# Interface substitutions in an antibody Fv designed against a universal stress protein

The starting design is an antibody Fv that sits across strands, loops and a helix of a universal stress protein.

Target sequence: MYKQILVPVDLNEKGFADKAVELAVWHAKQSNAELHLLNVLPGIHMSMVSSYFPKDAAKKMKEDVSIQLNEFAAKFVDEEVVYKVHVSEGKPYVTILDYAERLGADLIVMPSHKRSKIDKVMLGSVASKVVENSPINVMVVKPQG

Starting design: VH: EVKLVESEGGLVQPGSSMKFSCTASGFTFSEYGMAWVRQVPGKGLEWVANIGKNGNRIDYLDSLKSRFIISRDNAKNILYLQMSSLKSEDTATYYCARLDSKRDTYYWGQGTTLTVSS VL: DIVMTQSQKFMSTSVGDRVSVTCKASQNIDSYLAWYQQKPGQSPKALIYSASRRLSGVPDRFTGSGSGTDFTLTINNVQSEDLAYFCQQSFVTPYTFGGGTKLEIK

The predicted pose of the binder on its target:
């Protein structure tokens, strides 16, 4: 039984984000948990983006992504599930763990990795680091197909 | 015009039970989450409980969850708060509130006063 | 639980003044903060959501600012009916309130 569920969402990755969010919503419904959707923006460490953007571009990007994340949540999160959306800039696994701590999350639900289903499913670098460093349960959702 | 009107308050003795109702009008009641918040003399505002629009998703302040029950009747547009084993520290003005989930704000009713005293 | 602290319980001021009401969260709550006004004999009314956004119908003399842990409600052109202001966090349950700041209008 969970109370606070954190779901990192990548709006640009079809299939991976959708599956993890669907499973997280199901668990939130079963546990009557609060759902927290987090998008982590690539920060100033994106060399091409940082050299191109004006000084207030990060603020505008956060605002745009927040709108998109709210629209996503309205489509995929059942109305009976209380949710919040969060957009933050930073290193993905660090930011995910920071929000988990600040929210008092007791479950993180995230996609695993892009791998051939014939070989084996391996954790991506973000998921691997979250699992290694998380003090709470992490549900890694495997891709289908 | 949005209106939230709490039932009449009162003076009760410790250990008693009481039930507040809140009648809603001017909006589609079944489309909104609702809450109770109380204003305790000398302590200020304290969140009591939330309830989702379908009667699901009930949350309480932990210290109150064993004695207080929030419920709603969407057919009658009424929100309820059932309070049992009342203590003197439950003395407060109780507000019915409508939750604006997009802005995370409350729209507050008129308030009703409960006094718990021997 | 997240503790919301309004360190000034009372503030003396005059009609027309500019005052700042502060609110501090015990941890980073991003911008999940609302400000409420309560006039004598009335229930609270929301003024500001998301730390800095005015609700519809709220005069522009009310300005919210801050993020993280430190938040400010600035009230320009104080009116004789302005009395009490409360902050509330909505980052995570339980949704806690500040203790309130009451203006004493001269």
């Amino acid at each position: 039984m969970y109370k606070q569920i954190l779901v990192p969402v990548d709006l640009n990755e079809k299939g991976f984000a959708d599956k993890a969010v669907e499973l997280a919503v199901w668990h939130a419904k079963q546990s009557n948990a609060e759902l927290h959707l987090l998008n982590v923006l690539p920060g100033i460490h994106m060399s091409m983006v940082s050299s191109y953007f004006p000084k207030d571009a990060a603020k505008k990007m956060k605002e745009d992504v927040s709108i998109q994340l709210n629209e996503f949540a309205a489509k995929f999160v059942d109305e009976e599930v209380v949710y919040k959306v969060h957009v933050s800039e930073g290193k993905p696994y660090v930011t995910i763990l920071d929000y988990a701590e600040r929210l008092g999350a007791d479950l993180i639900v995230m996609p695993s990795h892009k791998r051939s289903k014939i070989d084996k499913v391996m954790l991506g670098s973000v998921a691997s680091k979250v699992v290694e460093n998380s003090p709470i349960n992490v549900m890694v959702v495997k891709p289908q197909g | 015009e949005v209106k939230l009107v709490e039932s009449e308050g009162g003076l009760v003795q410790p250990g008693s039970s009481m039930k507040f109702s809140c009648t809603a009008s001017g909006f589609t009641f079944s489309e909104y989450g609702m809450a109770w918040v109380r204003q305790v003399p000398g302590k200020g505002l304290e969140w009591v409980a939330n309830i989702g629009k379908n009667g699901n998703r009930i949350d309480y302040l932990d210290s109150l969850k064993s004695r207080f029950i929030i419920s709603r009747d969407n057919a009658k547009n009424i929100l309820y708060l059932q309070m049992s084993s009342l203590k003197s520290e439950d003395t407060a003005t109780y507000y019915c509130a409508r939750l604006d989930s997009k802005r995370d704000t409350y729209y507050w009713g008129q308030g009703t006063t409960l006094t718990v005293s021997s | 639980d997240i503790v919301m602290t309004q360190s000034q319980k009372f503030m003396s001021t005059s009609v027309g003044d500019r005052v700042s009401v502060t609110c501090k969260a015990s941890q980073n709550i991003d911008s999940y903060l609302a400000w409420y006004q309560q006039k004598p004999g009335q229930s609270p009314k929301a003024l500001i959501y998301s730390a800095s956004r005015r609700l519809s119908g709220v005069p522009d003399r009310f300005t919210g600012s801050g993020s993280g842990t430190d938040f400010t409600l600035t009230i320009n052109n104080v009116q004789s009916e302005d009395l009490a202001y409360f902050c509330q966090q909505s980052f995570v349950t339980p949704y806690t309130f500040g203790g309130g700041t009451k203006l004493e209008i001269k």

Binder residues are labelled HC (heavy chain) or LC (light chain), and unlabelled residues belong to the target. Numbering is sequential along each chain. The structures and binding changes described here are computational predictions, not experimental observations.

The heavy chain forms salt bridges from HC K53 to E79 and from HC D104 to K84, while HC R57 lies along the E80–V82 loop. The light chain covers strand residues Q4, E34 and K84–H86 and reaches helix residues Y99, R102 and L103. Each mutant is compared with its parent sequence, the best design so far.

## 1. HC D104Y

For HC D104Y, predicted binding is about level with the parent sequence. The CDR-H3 aspartate's salt bridge with K84 gives way to a tyrosine that rests against that lysine and hydrogen-bonds to the Y83 backbone. The new contacts may offset the lost charge pair. The substitution is not carried forward.

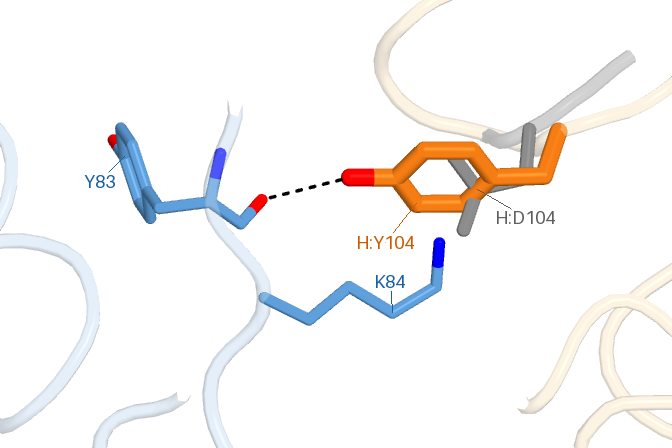
HC D104Y beside target Y83 and K84, with the old side chain gray, the new one orange and target residues blue. Throughout, dashed lines are the polar contacts of just the one model drawn; a bond that most other predictions lack is treated as absent in the text.

## 2. LC Y95E

LC Y95E destabilizes the modelled complex and is dropped. The CDR-L3 tyrosine hydrogen-bonds to E34, whereas glutamate pairs with K84, which loses its salt bridge to HC D104. The lysine thus appears merely to change partners, while the bond to E34 is forfeited.

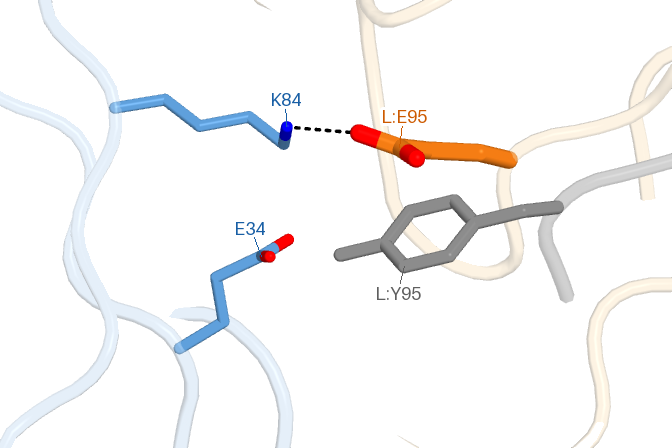
LC Y95E with target E34 and K84.

## 3. HC R57Q and LC N28Y

HC R57Q in CDR-H2 and LC N28Y in CDR-L1 together greatly weaken predicted binding, and neither is kept. In the parent sequence, the arginine lies against E80–V82 and the asparagine hydrogen-bonds to R102. The mutant cannot be placed reliably on the target, so its contacts are unknown, and neither substitution can be blamed alone.

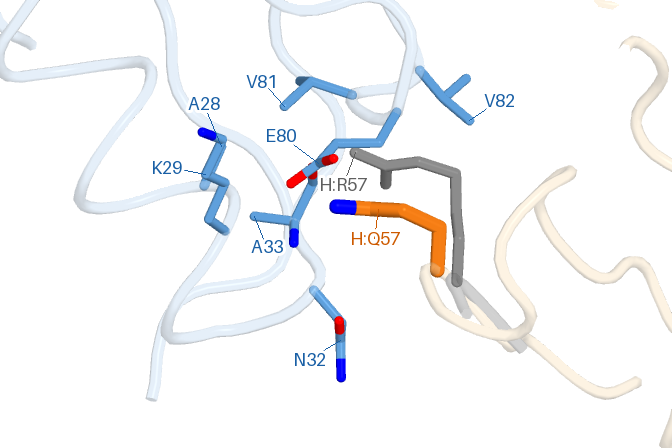
HC R57Q with target N32, A33 and E80–V82.

## 4. LC F91S

LC F91S is expected to weaken binding sharply and is rejected. The CDR-L3 phenylalanine nestles among H86, Y99, R102 and L103, where strand meets helix. Serine only grazes the target, and LC N28 loses its hydrogen bonds to R102. A small polar side chain probably cannot replace the ring's broad nonpolar surface.

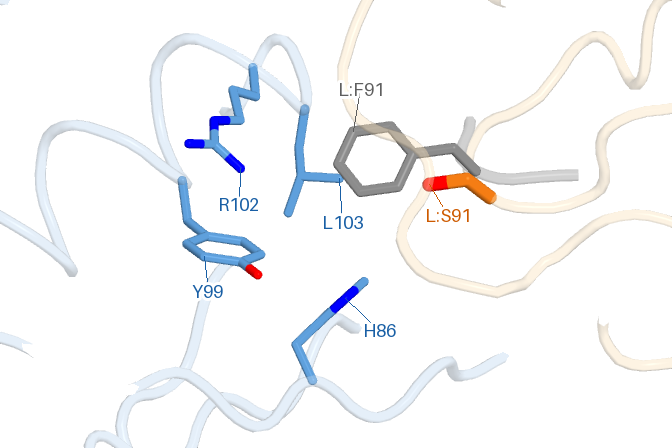
LC F91S with target H86, Y99, R102 and L103.

## 5. HC K53V

For HC K53V, the computed result is a large loss of binding, so the parent sequence stays. The CDR-H2 lysine lies against E79 and forms a salt bridge with it. No dependable binding geometry emerges for valine, which lacks both the charge and the reach that this pairing likely requires.

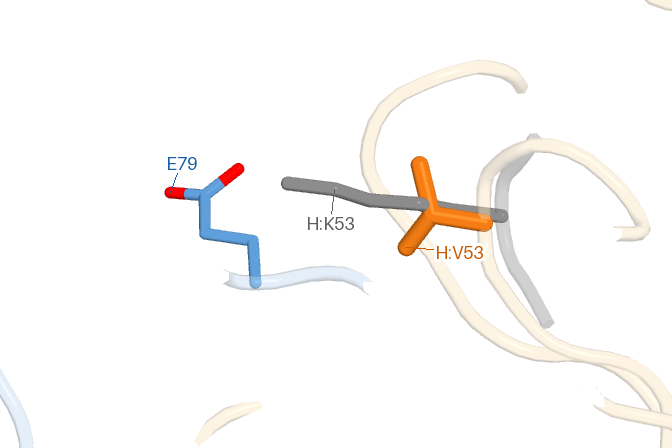
HC K53V laid onto the parent's pose, beside target E79.

## 6. HC K53T

HC K53T strongly destabilizes the predicted complex and is discarded. The Fv's placement is again uncertain. Threonine resembles valine in size and adds a hydroxyl, yet it cannot form the lysine's salt bridge with E79. Polarity on a short side chain therefore seems insufficient.

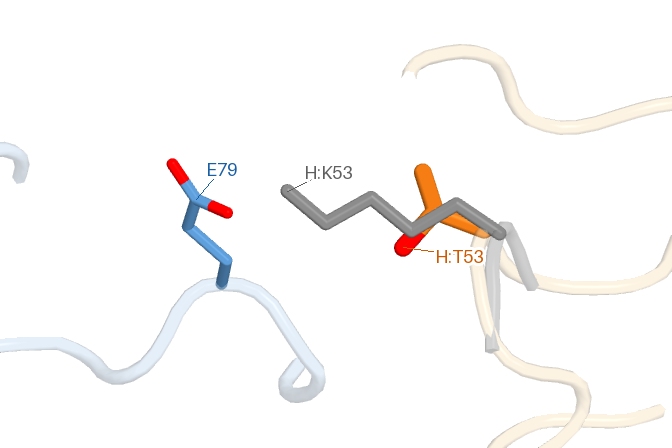
HC K53T laid onto the parent's pose, beside target E79.

## 7. HC R103Q and LC D30E

HC R103Q in CDR-H3 and LC D30E in CDR-L1 together strengthen predicted binding, and both enter the parent sequence. HC position 103 makes no persistent target contact before or after. LC D30 contacts Y99 and forms a salt bridge with R102; the longer glutamate gives up that bridge but lies against both H86 and Y99, hydrogen-bonding to each.

Elsewhere, HC R57 gains a hydrogen bond to the N32 backbone, while LC N28 loses one to R102 and LC Y32 loses one to H86. Glutamate's reach across strand and helix is a plausible source of the gain, but its effect is not separated from that of HC R103Q.

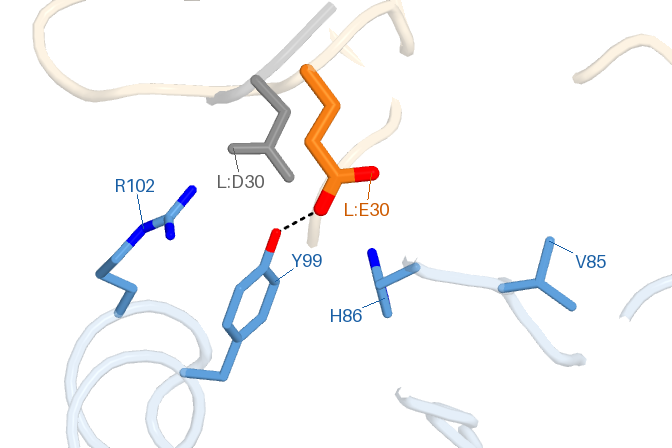
LC D30E with target V85, H86, Y99 and R102.

## 8. HC R57H and HC D59E

HC R57H with HC D59E is expected to weaken binding greatly, and this CDR-H2 pair is set aside. Histidine keeps arginine's bond to the N32 backbone and its contact with V82, but no longer rests against N32. HC position 59 has no stable contact in either form. Farther away, the HC D104 salt bridge with K84 disappears, as do the contacts of LC V92 and LC T93 with Q4. This suggests a shift of the Fv, which either substitution could cause.

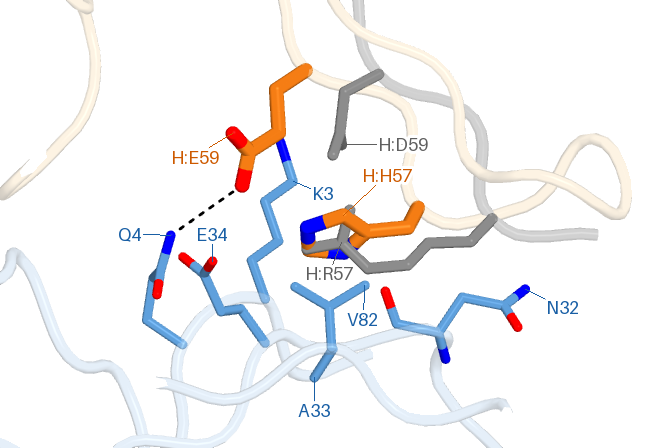
HC R57H and HC D59E with target K3, Q4, N32–E34 and V82.

## 9. HC K53Y and HC R57T

With HC K53Y and HC R57T, predicted binding falls far below that of the parent sequence, which is retained. The lysine engages E79 and E80, and the arginine N32 and V82; the mutant's contacts cannot be assigned. Removing both positive charges near an acidic loop is plausibly costly, though their shares are unresolved.

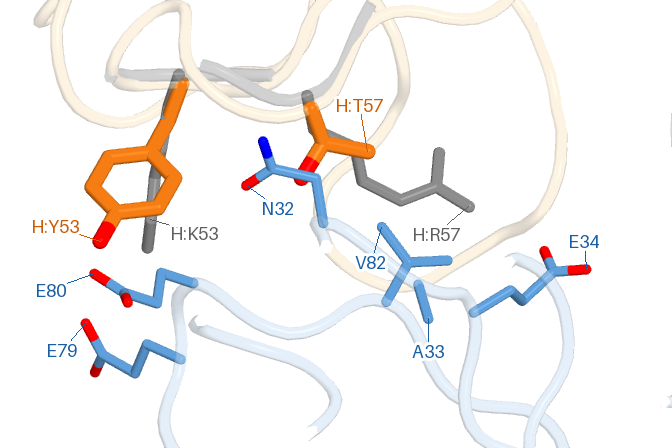
HC K53Y and HC R57T laid onto the parent's pose, with target N32, E79, E80 and V82.

## 10. LC Y95F

LC Y95F greatly destabilizes the modelled complex and is not kept. In the current parent sequence, the tyrosine hydrogen-bonds to E34 and K84. Phenylalanine lacks only the hydroxyl, yet yields no trustworthy bound arrangement. Together with LC Y95E, this suggests that the site favors a neutral group able to both donate and accept hydrogen bonds.

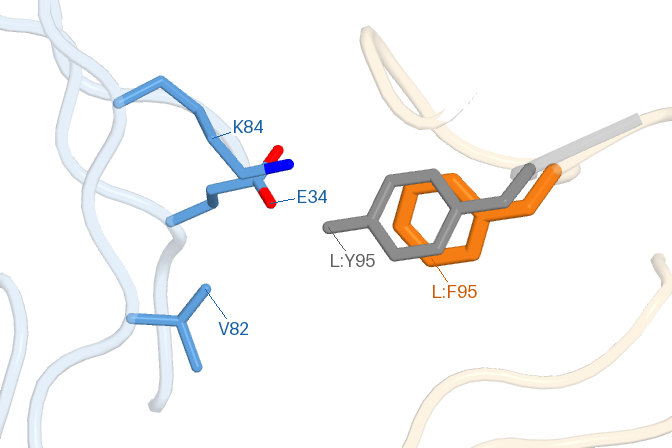
LC Y95F laid onto the parent's pose, with target E34, V82 and K84.

## 11. LC S90F and LC F91Y

LC S90F and LC F91Y, neighbors in CDR-L3, severely weaken predicted binding and are dropped. In the parent sequence, the serine's backbone hydrogen-bonds to K84 and the phenylalanine sits between H86 and the helix. The mutant's position is unresolved. Added bulk may distort the loop, or the new hydroxyl may fit poorly, but neither explanation is isolated.

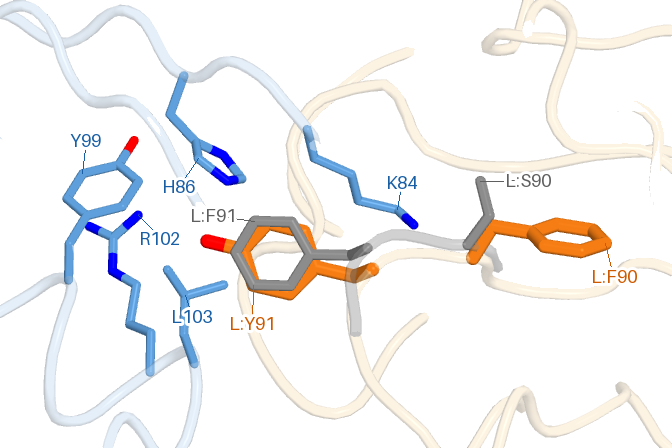
LC S90F and LC F91Y with target K84, H86, Y99, R102 and L103.

## 12. LC Y32D

LC Y32D is expected to reduce binding steeply and is rejected. The CDR-L1 tyrosine covers K84 and H86 and hydrogen-bonds to the V85 backbone. Aspartate offers only a salt bridge with K84, and LC E30 leaves H86 and pairs with R102. Although HC D62 also pairs with K3, the new salt bridges apparently cannot replace the ring's fit along the strand.

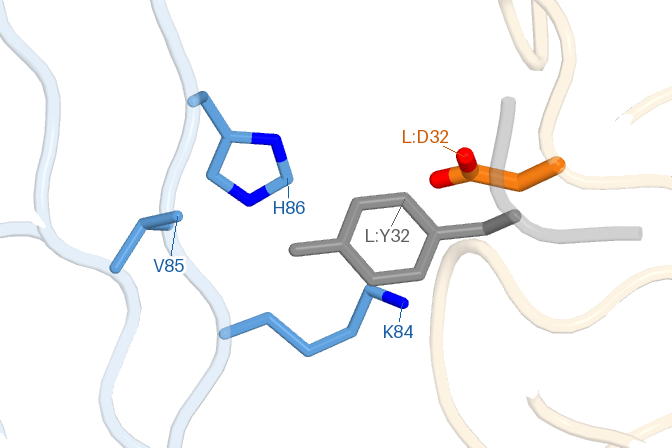
LC Y32D with target K84, V85 and H86.

## 13. LC E30S and LC F91K

For LC E30S with LC F91K, the predicted result is a large loss of binding, and the parent sequence stands. Both original residues contact H86 and Y99, and no reliable complex is obtained without them. Serine may be too short to span that pair, and lysine would bring positive charge near R102 and the nonpolar L103. Either could contribute.

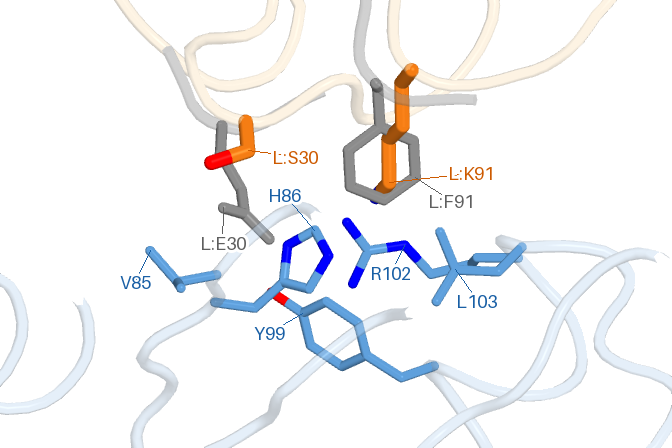
LC E30S and LC F91K laid onto the parent's pose, with target H86, Y99, R102 and L103.

## 14. HC I58T

HC I58T stabilizes the predicted complex and is carried forward. The CDR-H2 isoleucine has no lasting target contact, and threonine only brushes N32, so local contacts do not explain the gain. Elsewhere, HC D62 forms a salt bridge with K3, LC Q27 hydrogen-bonds to the R102 backbone, and LC V92 meets H36. HC K53 loses packing against E79 but keeps its salt bridge, and LC Y32 leaves H86. The benefit may come from a small resettling of the Fv.

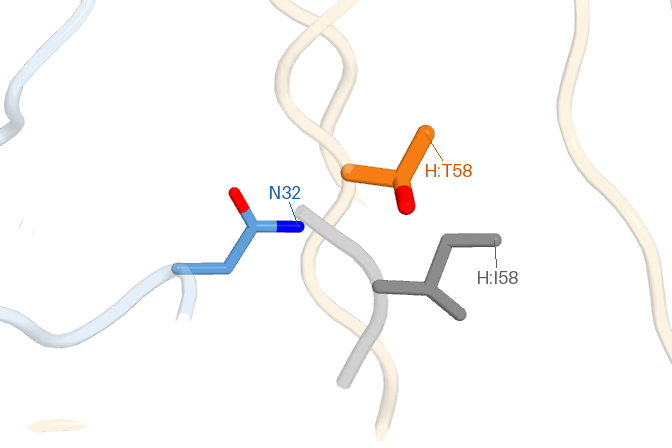
HC I58T with target N32.

## Final design and target preferences

The best design carries HC I58T, HC R103Q and LC D30E, and is predicted to bind far better than the starting design.

Final sequence: VH: EVKLVESEGGLVQPGSSMKFSCTASGFTFSEYGMAWVRQVPGKGLEWVANIGKNGNRTDYLDSLKSRFIISRDNAKNILYLQMSSLKSEDTATYYCARLDSKQDTYYWGQGTTLTVSS VL: DIVMTQSQKFMSTSVGDRVSVTCKASQNIESYLAWYQQKPGQSPKALIYSASRRLSGVPDRFTGSGSGTDFTLTINNVQSEDLAYFCQQSFVTPYTFGGGTKLEIK

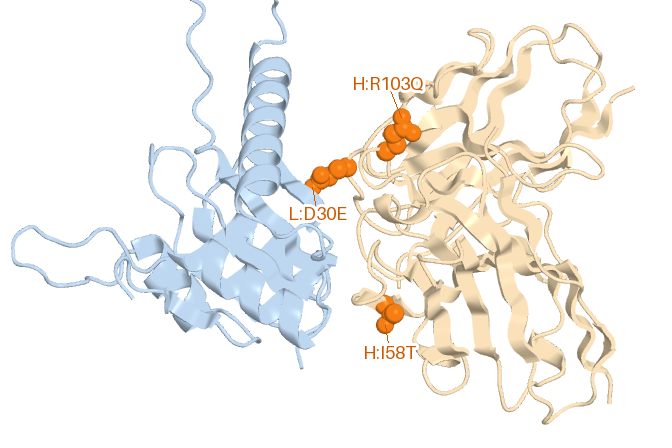
The final complex, with the target pale blue, the binder pale orange and side chains that differ from the start as orange spheres.

The predictions favor aromatic light-chain residues around the target's K84–H86 strand: LC F91 against H86 and the helix, LC Y32 along the strand, and LC Y95 with its hydroxyl available to E34. On the heavy chain, they favor a long, positive side chain at HC 53 opposite E79. Arginine at HC 57 also appears worth keeping, although it is replaced only in paired substitutions. HC 104 accepts either aspartate or tyrosine beside K84.

Predicted gains come from changes around these anchors: threonine at HC 58, and glutamate at LC 30 together with glutamine at HC 103. The predictions disfavor replacing the light-chain rings with small or charged residues, removing the LC Y95 hydroxyl, or placing a short neutral residue at HC 53. A new salt bridge does not by itself signal improvement when it displaces established packing or hydrogen bonds.